# Shaping a nanobody against an RlpA family protein

The target is a septal ring lytic transglycosylase RlpA family protein from Methylocella sp., possibly a single domain of it. The binder is a nanobody. All structures and changes in binding described here are predictions, not measurements.

Target sequence: MMSPASVVYADALAGITDEFAVTASYYSSGKVTANGEAFDPDGFTAASRTMPFGTRLALRNPATGRTVVVRVNDRGPFIKGRDLDLARGAAEALGMIEAGVVSLKVARADAPAGRKLAAK

Starting nanobody: QVQLVETGGGLVQAGGSLRLSCAASGNTISTYNVGWYRQAPGKQRELVAAILRDGSTYYADSVQGRFTISRDNAKNAVYLQMNSLTPEDTAVYFCNAFLGSGDDGPGGREYWGQGTQVTVSS

Co-folded model of the target and the binder:
Amino acid sequence: MMSPASVVYADALAGITDEFAVTASYYSSGKVTANGEAFDPDGFTAASRTMPFGTRLALRNPATGRTVVVRVNDRGPFIKGRDLDLARGAAEALGMIEAGVVSLKVARADAPAGRKLAAK
Amino acid sequence: QVQLVETGGGLVQAGGSLRLSCAASGNTISTYNVGWYRQAPGKQRELVAAILRDGSTYYADSVQGRFTISRDNAKNAVYLQMNSLTPEDTAVYFCNAFLGSGDDGPGGREYWGQGTQVTVSS
Repeated sequence: MMSPASVVYADALAGITDEFAVTASYYSSGKVTANGEAFDPDGFTAASRTMPFGTRLALRNPATGRTVVVRVNDRGPFIKGRDLDLARGAAEALGMIEAGVVSLKVARADAPAGRKLAAK
Repeated sequence: QVQLVETGGGLVQAGGSLRLSCAASGNTISTYNVGWYRQAPGKQRELVAAILRDGSTYYADSVQGRFTISRDNAKNAVYLQMNSLTPEDTAVYFCNAFLGSGDDGPGGREYWGQGTQVTVSS
């Protein structure tokens, strides 16, 4: 039996190179996100203090090697040292549920791939 | 439906102070979490400070100790007191009101003002 979300996203995002680190946690409760959507705790969405709604982020968990793509649809967290909160579904696909808070590698999925590497 | 209007921007010398105001109409500002964001030319927009519905506050590291966010429910406004300004604080400042997934409230969930320019000369 395939794990459809984590396998597909990991393969599609292989080779993304311009990454930065974030400290992420996850959440599974709430009703309506800041952009007006019904919150789906099993979905692939994220809360960010600063990123525009609709921003897609490729997230890689170095501890598990898993990668997902999430879409920003919410605001927060408002906690020093935390940069991103994931819906539980994305956190589960990344294999971070037991750890709870992890450092992830992040690239914007809608950013141009391979920028600055091709000319050098 | 809430409408937000920022005032209080302008030109100030380094070391100076400004007080930004975000006045709300159409609904009570304390219904929402409120943030001040800024965007300088060529840079990404960043959150500067926030005051949540419960009164708790958040500050970016770059402004901690220099900026103070506050809410005045009688005036239906949120303020950003900015002290010890430096040229790196030069930006357009935007007020944002929002409700997140943990907040009960009306169907409209996020609103922005048009922004106010802050320019700090050296």

Residues are numbered sequentially along each chain, not by an antibody scheme.

The site consists mostly of loops. Initially, the target's Phe78 lies against the binder's Leu47, Ala50, Leu52, Tyr58 and Phe98. The binder's Asp61, Asp104 and Glu110 form salt bridges with the target's Lys80, Lys31 and Arg75, respectively.

Each design makes substitutions in the template, meaning the best binder so far, and is compared with it.

## Leu99Ile

What does Leu99Ile do in CDR3?

Result: The modelled interaction gets stronger, and this becomes the template. Both side chains only graze the target's Thr33 and Ala34, but the binder's Tyr37 now meets target Thr50, and its Phe98 meets target Ala34. Isoleucine, branched near the backbone, may help indirectly by positioning the loop.

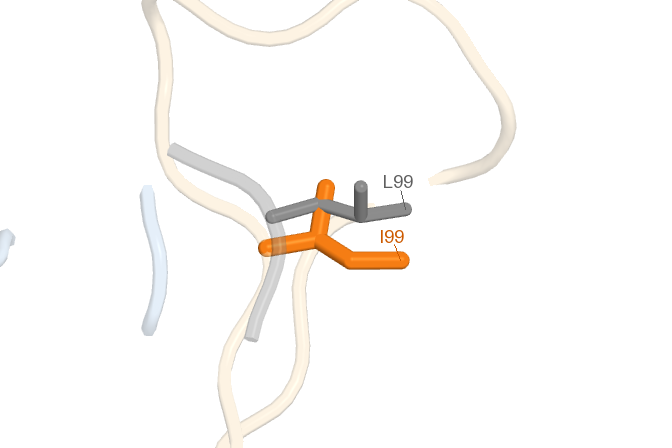
Leu99Ile has no target residue near enough to draw; close-ups show old side chains in gray, new ones in orange and target residues in blue. Each close-up shows one of several predicted models, with close polar atoms joined by dashes; a bond that most other predictions lack is treated as absent in the text.

## Phe98Trp

How does Phe98Trp, also in CDR3, fare?

Result: It is expected to hurt, so the template stays. Tryptophan touches the same target residues as phenylalanine: Ala34, Arg75 and Phe78. The larger ring finds no new partner, and the contacts do not explain the decline.

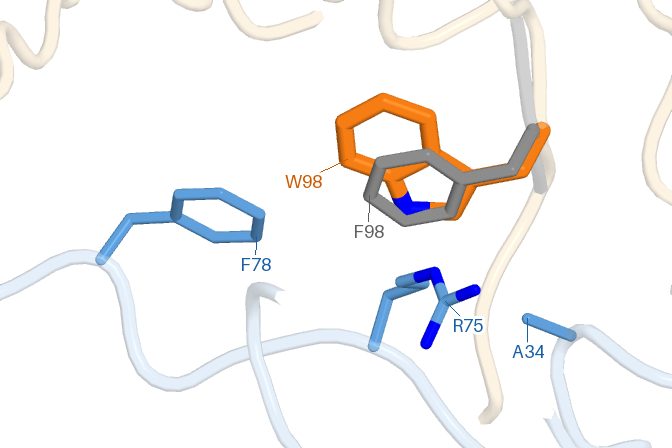
Phe98Trp with target Ala34, Arg75 and Phe78.

## Tyr58Gln, Tyr59Leu and Phe98Pro

What if Tyr58Gln and Tyr59Leu in CDR2 accompany Phe98Pro?

Result: The modelled interface deteriorates sharply, with no reliable placement of the binder. In the template, Tyr58 and Phe98 both rest against target Phe78, while Tyr59's backbone hydrogen-bonds to target Lys80. Removing two rings around Phe78 is a plausible cause.

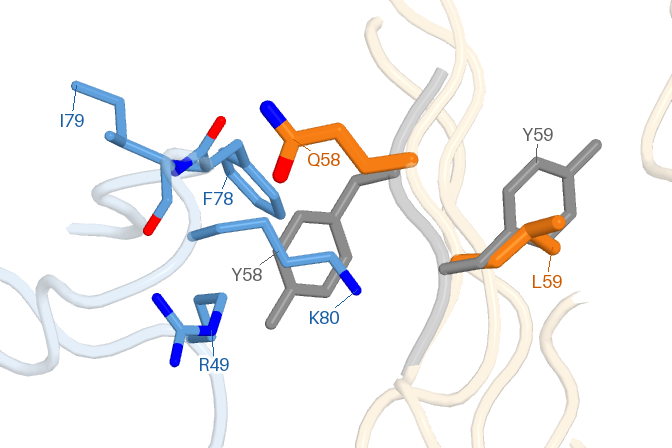
Tyr58Gln and Tyr59Leu, overlaid on the template's pose, with target Arg49, Phe78, Ile79 and Lys80.

## Ile99Met, Arg109Trp and Glu110Phe

How does CDR3 respond to Ile99Met, Arg109Trp and Glu110Phe?

Result: The modelled interaction gets much weaker, and the binder's position becomes uncertain. The template's Arg109 and Glu110 make backbone hydrogen bonds with target Ala34. Phenylalanine also cannot replace Glu110's salt bridge to target Arg75, though no substitution is isolated here.

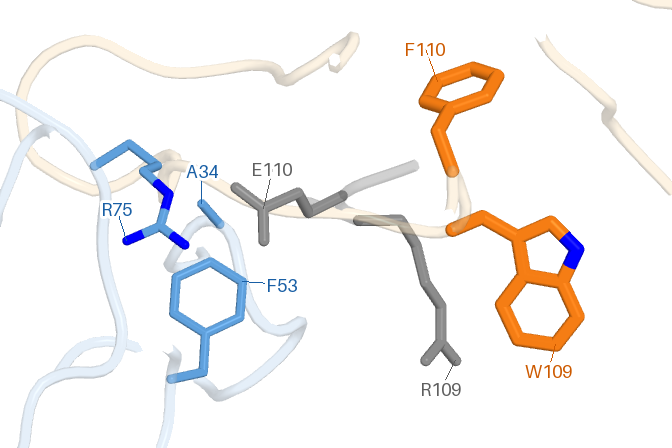
Glu110Phe and Arg109Trp, overlaid on the template's pose, with target Ala34, Phe53 and Arg75.

## Ser101Thr and Glu110Asp

What comes of pairing Ser101Thr with Glu110Asp in CDR3?

Result: The pair is expected to hurt badly, leaving no convincing complex. The template's Ser101 hydrogen-bonds to target Asp74 and to the backbone of target Lys31 and Val32. Threonine's branching may disturb that arrangement, or the shorter aspartate may fall short of target Arg75.

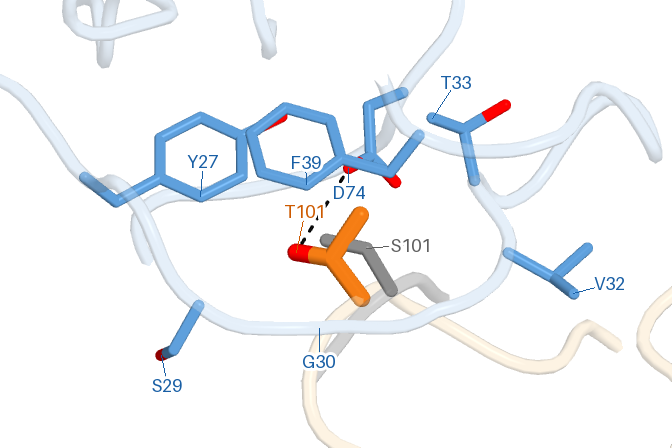
Ser101Thr with nearby target residues, including Val32, Thr33, Phe39 and Asp74.

## Phe98Tyr, Ser101Val and Gly107Glu

What happens with Phe98Tyr, Ser101Val and Gly107Glu in CDR3?

Result: The modelled interface deteriorates greatly, and no dependable arrangement emerges. Valine lacks the hydroxyl that serine offers target Asp74, tyrosine adds one near target Phe78, and glutamate brings charge near target Val32. Any of these could contribute.

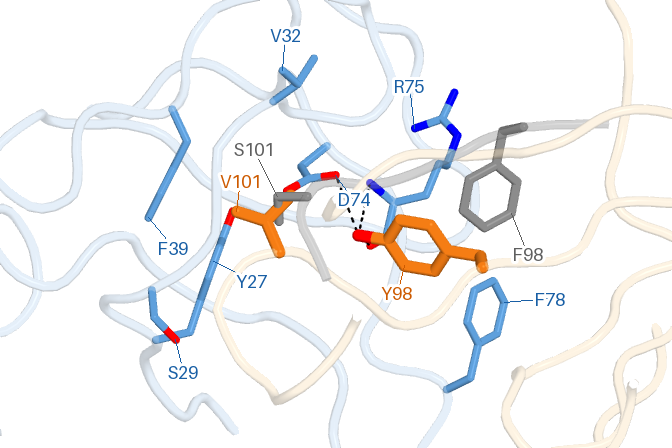
Ser101Val and Phe98Tyr with target residues including Asp74, Arg75 and Phe78.

## Tyr58Phe, Phe98Ile and Glu110Asp

How do Tyr58Phe, Phe98Ile and Glu110Asp work together?

Result: The modelled interaction becomes far weaker, with the binder's placement unresolved. Two substitutions alter partners of target Arg75, removing the ring at 98 and shortening the acid at 110, which may leave that arginine poorly held.

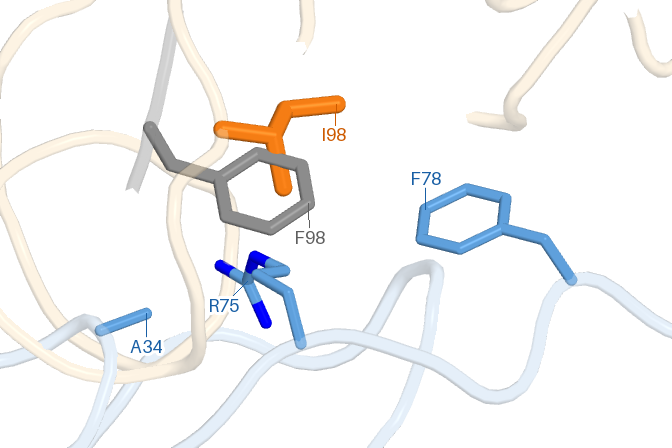
Phe98Ile, overlaid on the template's pose, with target Ala34, Arg75 and Phe78.

## Tyr58Phe, Gly108Leu and Arg109Tyr

What if Tyr58Phe comes with Gly108Leu and Arg109Tyr in CDR3?

Result: This set is expected to hurt severely and yields no trustworthy complex. The template's Gly108 and Arg109 pair through backbone hydrogen bonds with target Gly36 and Ala34. That pairing may need a shape that glycine adopts more easily than leucine.

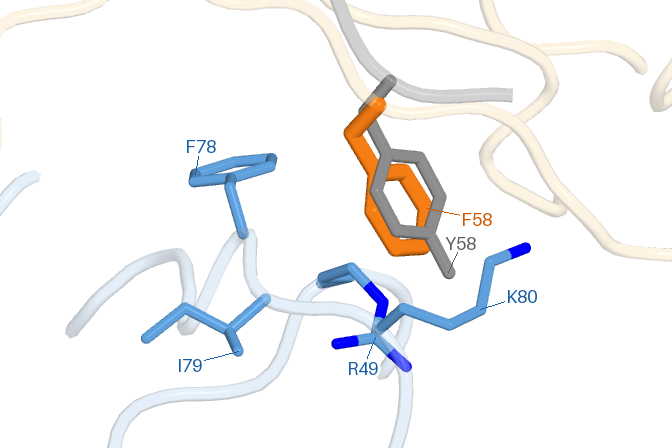
Tyr58Phe with target Arg49, Phe78, Ile79 and Lys80.

## Tyr59Trp

What is the effect of Tyr59Trp in CDR2?

Result: The modelled interaction is essentially unchanged, so the template stays. The hydrogen bond to target Lys80 persists, presumably because it uses the binder's backbone. A like-charge encounter between binder Arg45 and target Arg75 disappears without evident benefit.

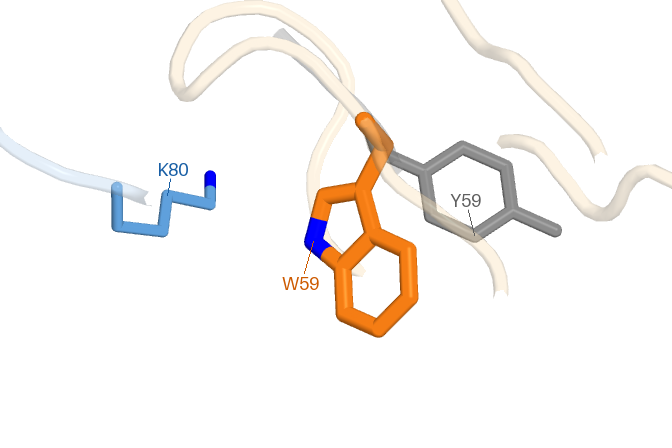
Tyr59Trp with target Lys80.

## Phe98Trp, Ile99Leu and Ser101Thr

Where do Phe98Trp, Ile99Leu and Ser101Thr lead?

Result: The modelled interface deteriorates steeply, and the binder cannot be placed reliably. Tryptophan at 98 and leucine at 99 have each proved less favorable in single comparisons. Threonine may add strain near target Asp74, but its share is unknown.

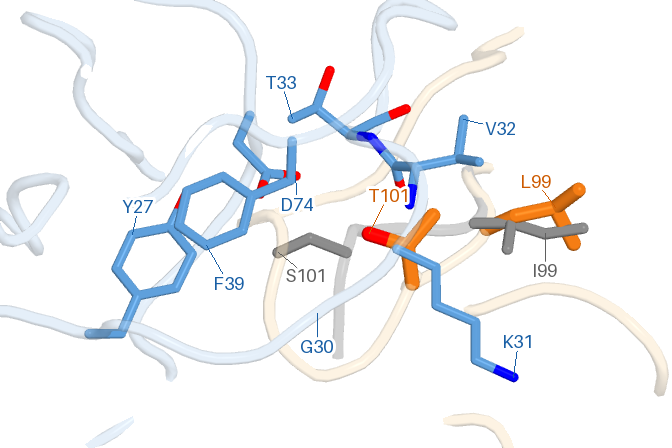
Ser101Thr and Ile99Leu, overlaid on the template's pose, with target residues including Val32, Thr33 and Asp74.

## Tyr58Leu, Phe98Leu and Gly108Asp

What follows from Tyr58Leu, Phe98Leu and Gly108Asp?

Result: The modelled interaction gets much weaker, with no clear binding geometry. Leucines stay hydrophobic but lack the flat faces that lie against target Arg49, Arg75 and Phe78. Losing the glycine beside target Gly36 may also matter.

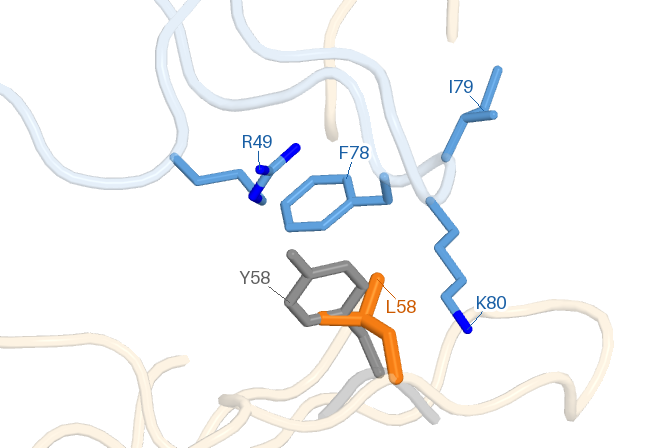
Tyr58Leu with target Arg49, Phe78, Ile79 and Lys80.

## Ile99Gly

What does Ile99Gly do alone?

Result: It is expected to hurt greatly, leaving the complex uncertain. Isoleucine's faint contact with target Thr33 and Ala34 cannot explain so large a loss. More likely, its side chain supports a CDR3 shape that flexible glycine cannot maintain.

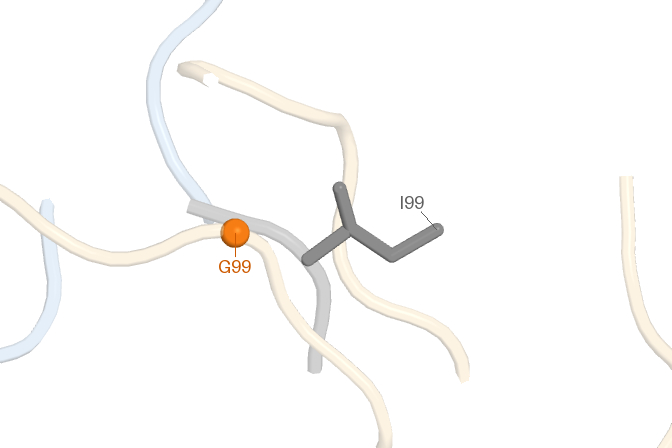
Ile99Gly, with no target residue near enough to draw.

## Tyr58Phe and Gly107Phe

How does Tyr58Phe fare alongside Gly107Phe?

Result: The modelled interface improves, making this the template. Phe58 keeps target Arg49 and Phe78 and trades Lys80 for Ile79, a fitting partner for a nonpolar ring. Phe107, like the glycine, only brushes target Val32. Binder Phe98 loses target Ala34, and binder Ser101 loses its backbone bond to target Lys31. Neither substitution can take sole credit.

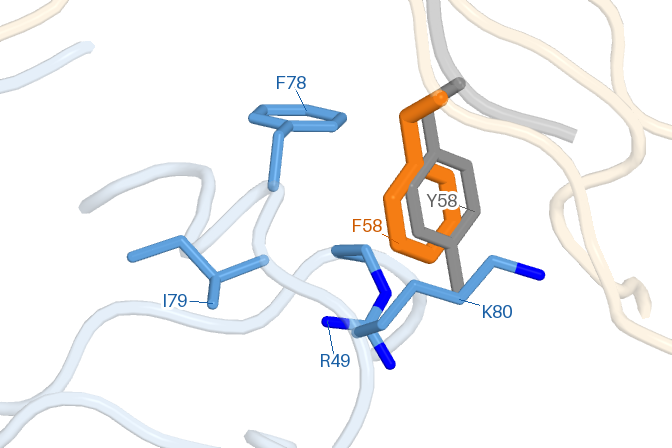
Tyr58Phe with target Arg49, Phe78, Ile79 and Lys80.

## Phe98Asn and Arg109Lys

What do Phe98Asn and Arg109Lys bring?

Result: The modelled interaction gets far weaker, and no credible placement remains. Small, polar asparagine probably cannot replace a ring against target Arg75 and Phe78. Lysine keeps the charge at 109, where the bond to target Ala34 uses backbone, so it seems the lesser suspect.

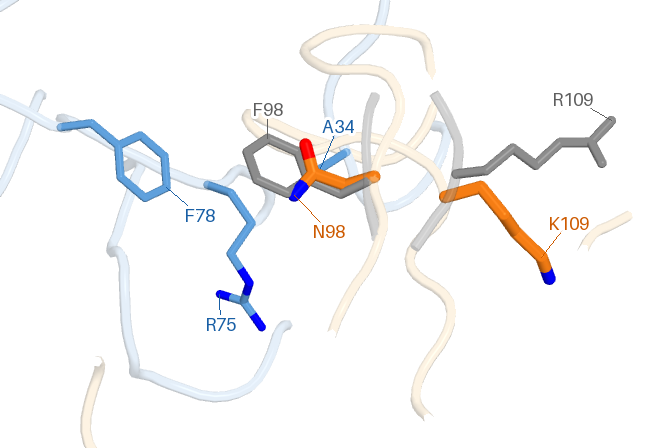
Phe98Asn and Arg109Lys, overlaid on the template's pose, with target Ala34, Arg75 and Phe78.

## Ala50Arg, Phe58Thr and Gly105Ile

What if Ala50Arg and Phe58Thr in CDR2 join Gly105Ile in CDR3?

Result: They are expected to hurt heavily, with the binder's orientation in doubt. The template's Ala50 and Phe58 both touch target Phe78; a long, charged arginine may crowd it while threonine uncovers it. Gly105 only skims target Lys31 and Val32.

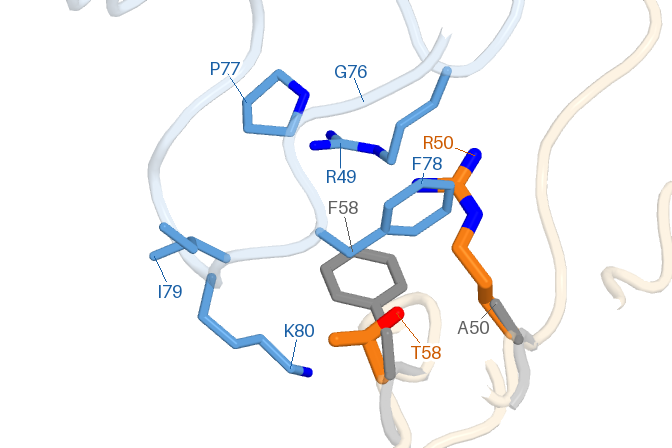
Phe58Thr and Ala50Arg, overlaid on the template's pose, with target residues including Arg49, Phe78 and Ile79.

## Ser101Tyr, Gly102Lys and Gly105Gln

How does CDR3 respond to Ser101Tyr, Gly102Lys and Gly105Gln?

Result: The modelled interaction gets stronger, and this becomes the template. Tyr101 gives up serine's contacts with target Gly30, Val32, Thr33 and Phe39, lying instead against Tyr27, Ala47, Asp85 and the stretch from Asp74 to Phe78. It keeps the backbone hydrogen bond to Asp74, loses the side-chain one and gains one to Asp85.

Lys102 touches target Tyr27, where glycine had no steady contact, while Gln105 remains peripheral. Binder Phe98 regains target Ala34, and binder Asp103 forms a backbone bond with target Lys31. Tyrosine's reach into this partly polar pocket is the likeliest explanation, although it is not tested alone.

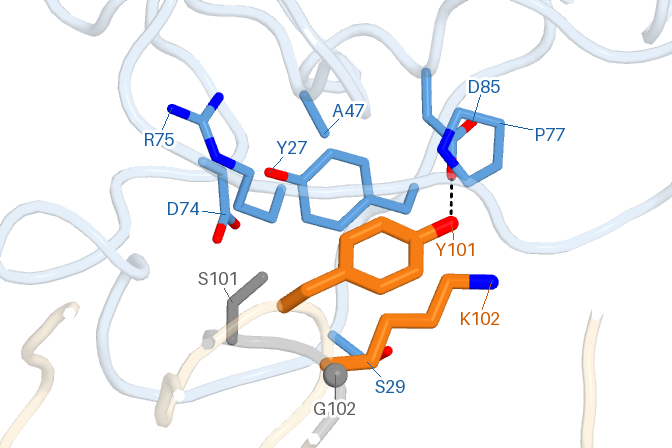
Ser101Tyr and Gly102Lys with target residues including Tyr27, Ala47, Asp74 and Asp85.

## The overall best design

The best design carries Tyr58Phe, Leu99Ile, Ser101Tyr, Gly102Lys, Gly105Gln and Gly107Phe. Its modelled interaction is far stronger than the starting nanobody's, and the interface is predicted with moderate confidence.

Final sequence: QVQLVETGGGLVQAGGSLRLSCAASGNTISTYNVGWYRQAPGKQRELVAAILRDGSTFYADSVQGRFTISRDNAKNAVYLQMNSLTPEDTAVYFCNAFIGYKDDQPFGREYWGQGTQVTVSS

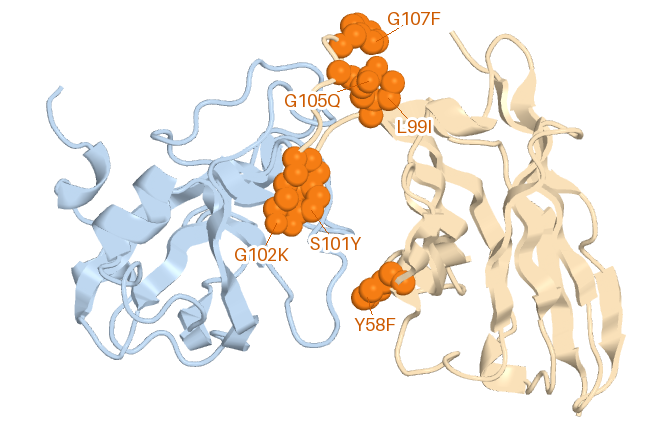
The final complex, with the target in pale blue, the binder in pale orange and substituted side chains as orange spheres.

## What this target wants

The predictions favor a nonpolar surround for target Phe78, built from binder Leu47, Ala50, Leu52, Phe58 and Phe98. They favor isoleucine at binder position 99, probably for loop support, and, as part of a combination, tyrosine at 101 reaching target Tyr27 and Asp85.

The best model also keeps binder Glu110 and Asp61 paired with target Arg75 and Lys80, and holds CDR3 against target Lys31 and Ala34 through backbone hydrogen bonds.

The clearest substitutions to avoid are Ile99Gly and Phe98Trp. Removing the ring at binder position 58 or 98, changing 108 to 110, or putting threonine or valine at 101 also looks unfavorable, though that evidence comes only from combined substitutions.